Researcher: The target is a HEAT repeat domain-containing protein from Verrucomicrobiota: MRISRQQKLWTAWGGCALLIAMLAIAYFSGHIQFMNPANALRSQAEPDRFDGLIYIANKGTEGRRWQYLVIQTLSNDPSPDIREMAVITLRELGKDAESMKCLRKCLATEKEAIVKEAIKDLLWQWQP

The starting nanobody, numbered sequentially along its chain, is: EVQLLESGGGLVQAGDSLRLSCAASGRTYKFAVMGWFRQAPGKEREFVAAINIIGDSTYYADSVKGRFTISRDNAKNTVYLQMNSLKPEDTAIYYCAASYLYKPDRVNPESFYQYWGQGTQVTVSS

In silico complex, binder last:
């Protein structure tokens, strides 16, 4: 009986420890997923999309792996605030031919002054 | 459209104090970092101070440490620069700057900041 009670306590503690570890893994996996800029940029919530762009921008040149998403956002996002942040993010990724191509194309069709000025400023900065 | 509006500049004498304010408007999201730069006649613009949005991390140029204090009021989207023990060499146009980026080791370069005010003149006479 004492060994059985001791085994039950160890089993309960082991179960609790495993559950806590699994919850921690799920929490960190959720945090890793939440910090995944692809998921953030697909969100219907504008603040999430903004945070995704900020995450990418803070990576600097390492954020170039998400350049295609930033370009898509600049081209398609309904929010001029998000499109402006996409331009800022492209600047932090560094001068690049694909980014310059997108900036010139988007400038031609962009209607919001705040976004147009951001595009013009970056294209000017990236001149030889 | 984001606008940064500086105020509080003026003409003072050496040893005096001034408080500069920078109010941000036209944005629904708060900046991560706000800061101050200054440009004296004939010189390049230089970093003065910066603060992050939580108000716990502040950064100062060596030339102003102990004399200048940066602070914030996040409810008003405003930062302040308290300038004490002013010297003639503090004479400059002071510019407010703002960034959505949070890179604590890189707040000194002008390239870190995406938005700039038009500047306010501070003149310190002997």

Modeller: None of these binders has been made or tested; all structures and binding outcomes are predictions.

Researcher: The first trial changes Y to D at position 29, L to V at 101 and Y to N at 102. On the target, these residues respectively contact E46, P47 and F50; E92; and N58. Is this deleterious to binding?

Modeller: No, it is predicted to be advantageous, and becomes the parent sequence. Binder D29 makes no lasting contact, while V101 and N102 keep their predecessors' partners. Binder R27 gains a salt bridge to target E46, and both it and binder K30 settle against target F50. The loop may fit better, though no change can be credited alone.

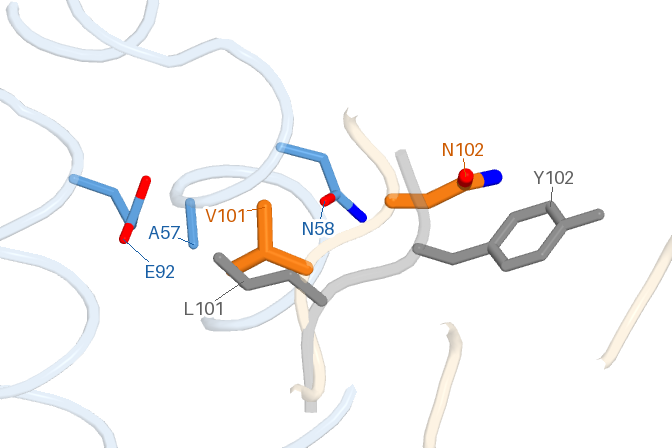
L to V at position 101 and Y to N at 102, old side chains gray and new orange, with target A57, N58 and E92 in blue. Each close-up shows one of several predicted models, with close polar atoms joined by dashes; some don't hold up in repeat predictions, and the text doesn't count them.

Researcher: Binder Y100 lies against target F50 and M85. Target R91 hydrogen-bonds with binder S111's backbone and grazes binder F112. Assume Y to R at position 100, S to V at 111 and F to M at 112. Is binding predicted to drop?

Modeller: Yes, steeply, with no reliable bound arrangement. Arginine may suit that hydrophobic patch poorly.

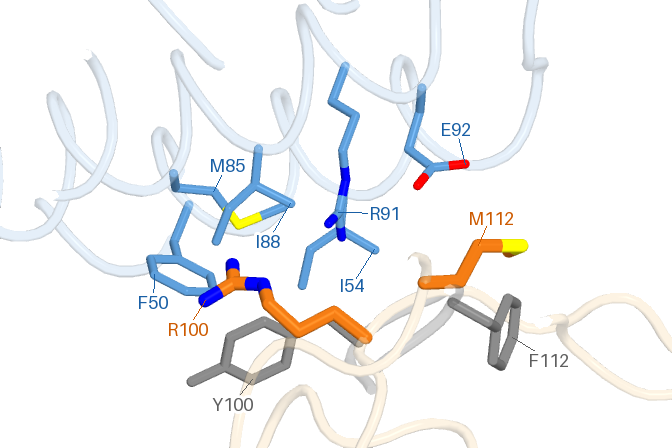
Y to R at position 100 and F to M at 112, overlaid on the parent's pose by target F50, M85 and R91.

Researcher: Binder V101, N102 and S111 meet target E92, N58 and R91, respectively. Would V to G at position 101, N to Q at 102 and S to N at 111 make the binder better?

Modeller: Probably not; it looks far worse, and its predicted placement is uncertain. Glycine may loosen this loop, CDR3.

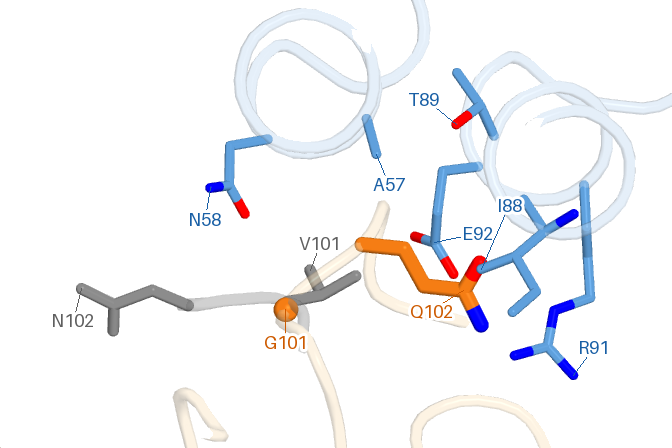
V to G at position 101 and N to Q at 102, overlaid on the parent's pose by target N58 and E92.

Researcher: Binder Q114 rests on target I88. Is Q to R at position 114 deleterious?

Modeller: No, it is predicted to help, and joins the parent sequence. Arginine keeps that contact, forms salt bridges with target E84 and D121, touches target A118 and hydrogen-bonds to target I114's backbone. Its length and positive charge probably suit this acidic site.

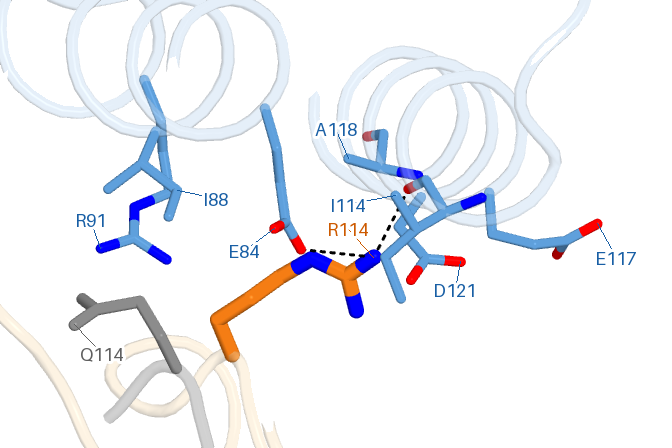
Q to R at position 114, with target E84, I88 and D121.

Researcher: Binder K103 pairs with target E92, and binder R114 with target E84 and D121. Assume K to R at position 103 and R to L at 114. Does predicted binding drop?

Modeller: Yes, sharply. Binder R103 keeps its salt bridge and reaches target N58, but binder L114 merely rests against target E84 and I88, and binder K30 leaves target I54. Losing the charge at 114 is the likely cost.

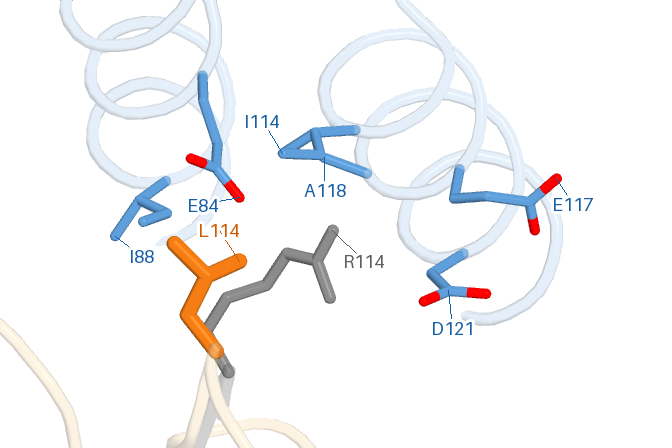
R to L at position 114, with target E84, I88 and D121.

Researcher: Binder R27 forms salt bridges with target E46 and D81, and binder K30 with target D51; both touch target F50. Would R to M at position 27 and K to T at 30 improve the binder?

Modeller: Probably not; the prediction is much worse, with no dependable complex. Neutral side chains cannot replace those salt bridges, which may anchor this loop, CDR1.

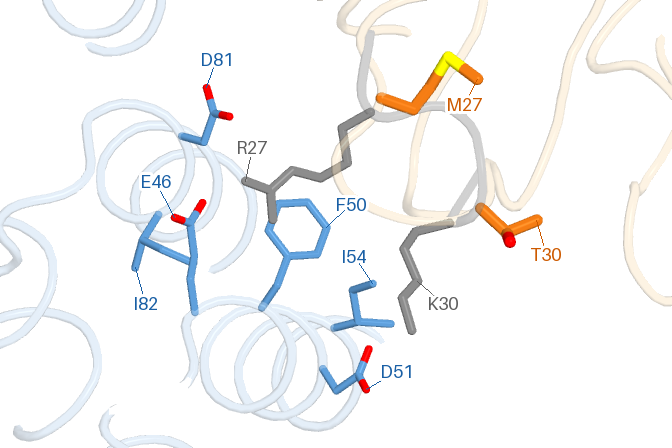
R to M at position 27 and K to T at 30, overlaid on the parent's pose by target E46, D51 and D81.

Researcher: Binder R27 pairs with target E46 and D81, while binder V101 and K103 meet target E92. Are R to A at position 27, V to T at 101 and K to N at 103 deleterious together?

Modeller: Yes, severely so in the prediction, which leaves the binding arrangement unresolved. Removing positive charges opposite these acids is a plausible cause.

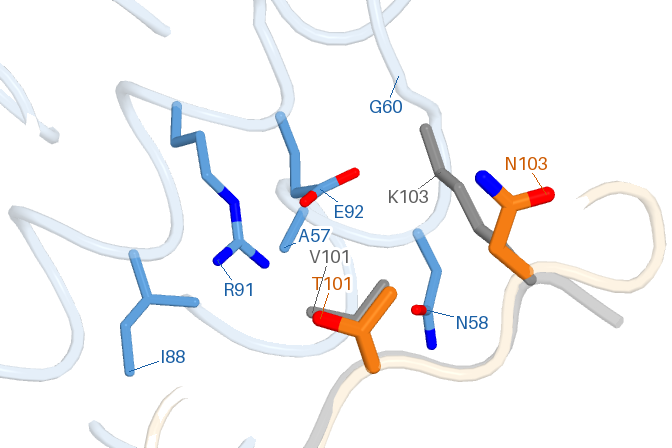
V to T at position 101 and K to N at 103, overlaid on the parent's pose by target N58 and E92.

Researcher: Binder Y100 covers target F50 and M85, and binder Y115 hydrogen-bonds to target E84. Assume Y to N at position 100 and Y to V at 115. Is binding expected to fall?

Modeller: Yes, greatly, and no trustworthy placement emerges. Asparagine probably covers the hydrophobic patch poorly, and valine lacks tyrosine's hydrogen-bonding hydroxyl.

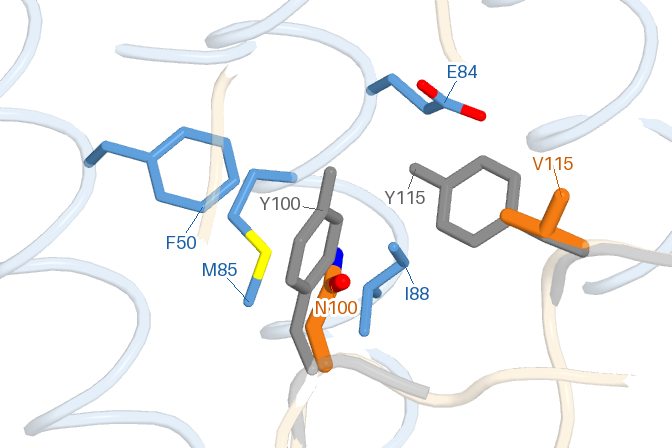
Y to N at position 100 and Y to V at 115, overlaid on the parent's pose by target F50, E84 and M85.

Researcher: Binder Y100 sits on that same patch, and binder F112 only brushes target R91. Would Y to I at position 100 and F to Q at 112 be better?

Modeller: Probably not; predicted binding is far worse, and the contacts are uncertain. Hydrophobicity without a ring may be insufficient at 100, though the change at 112 could also be responsible.

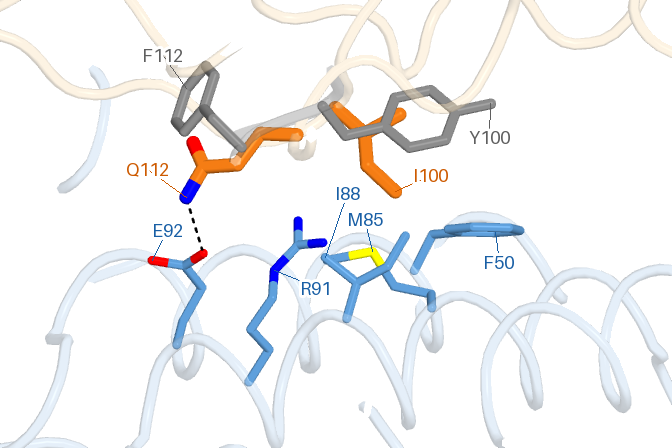
Y to I at position 100 and F to Q at 112, with target F50, M85 and R91.

Researcher: Given that glancing contact with target R91, is F to L at position 112 deleterious alone?

Modeller: Yes, it is predicted to be deleterious. Leucine makes a backbone hydrogen bond to target R91, so the contacts don't explain the loss. Phenylalanine might support the loop's shape.

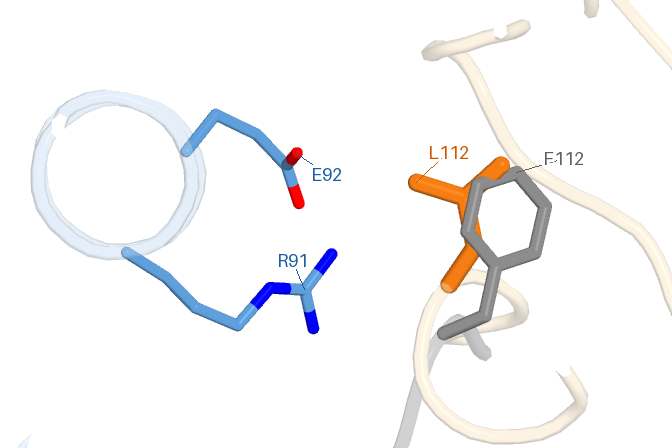
F to L at position 112, with target R91 and E92.

Researcher: Binder K30 contacts target F50, D51 and I54; binder Y100 contacts target F50 and M85. Assume K to R at position 30 and Y to F at 100. Is binding predicted to drop?

Modeller: Yes, it is. Both keep their partners, and the phenylalanine adds target I54, so the contacts offer no clear reason. The missing hydroxyl might matter, but its effect isn't isolated.

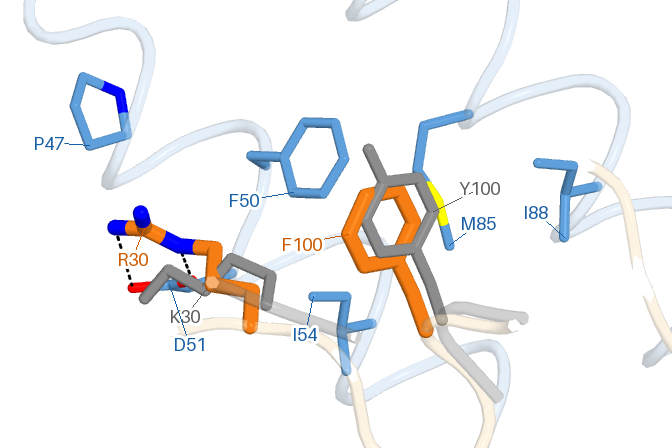
K to R at position 30 and Y to F at 100, with target F50, D51, I54 and M85.

Researcher: Binder R27 pairs with target E46 and D81; binder N102 and Y115 hydrogen-bond to target N58 and E84, respectively. Would R to Y at position 27, N to F at 102 and Y to H at 115 help?

Modeller: Probably not; it looks far worse, without a convincing modelled complex. Losing the charge at 27 may contribute.

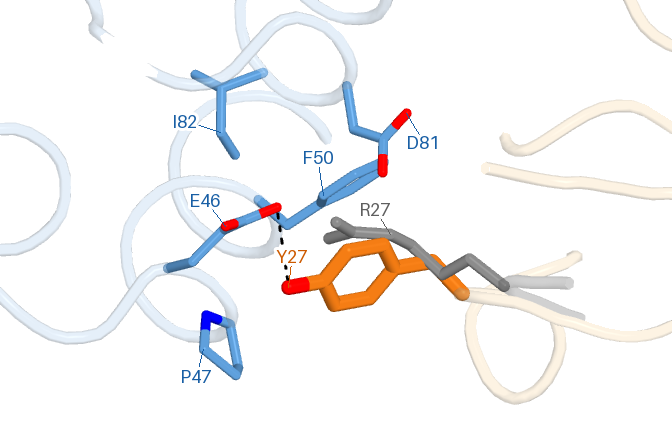
R to Y at position 27, with target E46, F50 and D81.

Researcher: With binder R27 beside those same acids and binder V101 against target E92, are R to E at position 27 and V to I at 101 deleterious?

Modeller: Yes, the predicted loss is large, and the binder cannot be placed reliably. Target E46 and D81 would probably repel the glutamate.

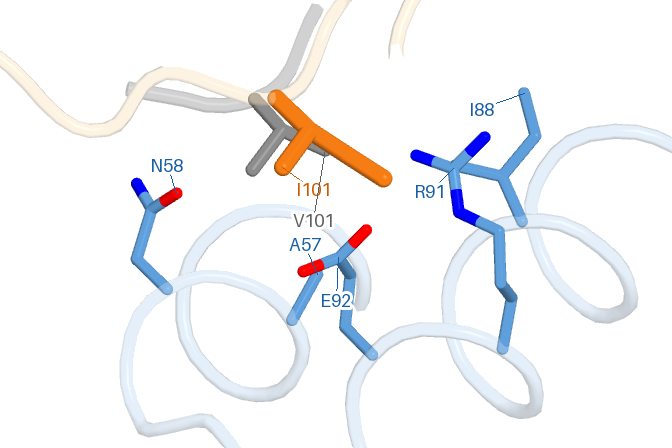
V to I at position 101, overlaid on the parent's pose by target A57 and E92.

Researcher: Binder K30 pairs with target D51, and binder R114 with target E84 and D121. Assume K to R at position 30 and R to L at 114. Does predicted binding fall?

Modeller: Yes, a long way. Binder R30 keeps its salt bridge, but binder L114 touches only target I88, and binder Y115 loses target E84. Again, an uncharged residue seems ill suited to 114.

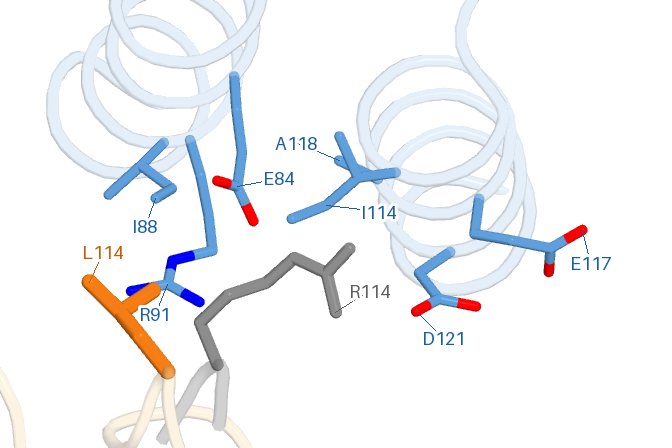
R to L at position 114, with target E84, I88 and D121.

Researcher: Binder N102's backbone bonds to target N58, while binder R114 spans target E84, I88 and D121. Would N to L at position 102 and R to G at 114 improve things?

Modeller: Probably not; the prediction is much worse and gives no clear docking position. Glycine offers neither charge nor side-chain packing, a likely reason.

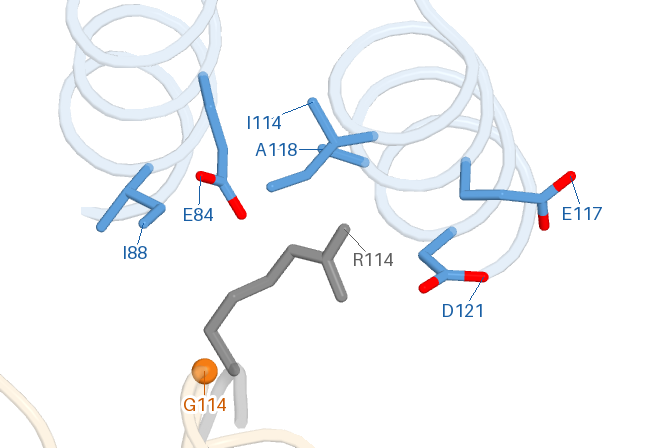
R to G at position 114, with target E84, I88 and D121.

Researcher: Binder K30 and K103 form salt bridges with target D51 and E92, respectively. Is K to R at both positions 30 and 103 deleterious?

Modeller: No, it is predicted to be highly advantageous, and becomes the parent sequence. Both bridges persist, and binder R103 adds target N58 and G60. Binder Y100 gains target I54, and binder V101 gains target A57. Arginine may improve packing while preserving charge. Each change has appeared in losing combinations, and neither is tried alone, so the credit goes to the pair.

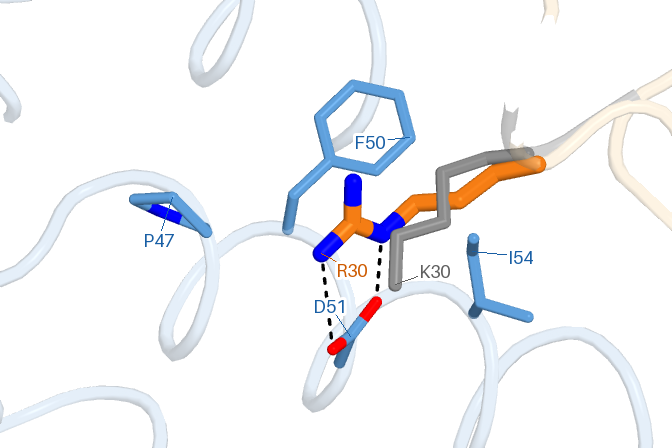
K to R at position 30, with target F50, D51 and I54.

Researcher: Binder R114 bridges target E84 and D121, and binder Y115 hydrogen-bonds to that same E84. Assume R to K at position 114 and Y to T at 115. Is binding predicted to drop?

Modeller: Yes, heavily. Lysine keeps target E84 and I88 but misses D121, and threonine finds no stable partner. Binder R27 and Y100 also lose some packing. Charge alone may be insufficient at 114, though losing the tyrosine could matter as much.

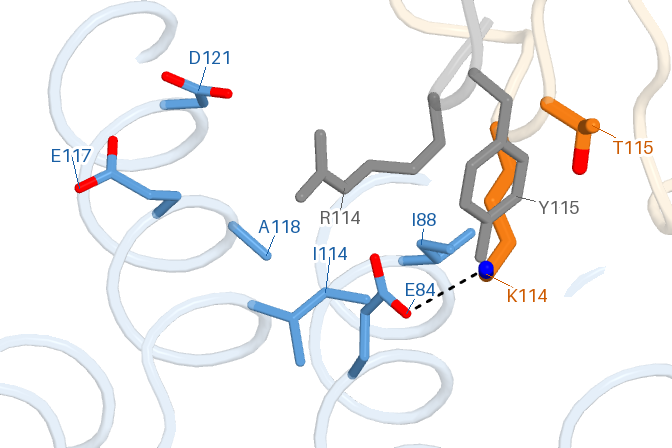
R to K at position 114 and Y to T at 115, with target E84, I88 and D121.

Researcher: Which design is best overall?

Modeller: It carries Y to D at position 29, K to R at 30 and 103, L to V at 101, Y to N at 102 and Q to R at 114. With a confidently modelled interface and far better predicted binding than the start, it reads: EVQLLESGGGLVQAGDSLRLSCAASGRTDRFAVMGWFRQAPGKEREFVAAINIIGDSTYYADSVKGRFTISRDNAKNTVYLQMNSLKPEDTAIYYCAASYVNRPDRVNPESFYRYWGQGTQVTVSS

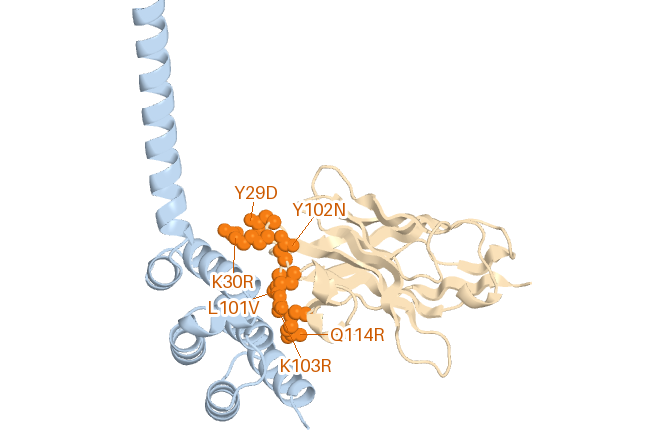
The whole final complex, target pale blue and binder pale orange, with side chains that differ from the start as orange spheres.

Researcher: What does this target want from a binder?

Modeller: The predictions favor long, positive side chains facing its acids: binder R27 at target E46 and D81, binder R30 at target D51, binder R103 at target E92, and binder R114 at target E84 and D121. Of these, only the benefit at 114 is isolated.

They also favor tyrosine at binder position 100, over target F50, I54 and M85, and at binder position 115, beside target E84. Binder V101 fits against target A57 and E92, while binder N102, S111 and F112 supply backbone hydrogen bonds to target N58 or R91.

The predictions argue against neutralizing or reversing those positive charges, and against replacing the binder's aromatic residues at 100, 112 and 115, even where their direct contact looks small.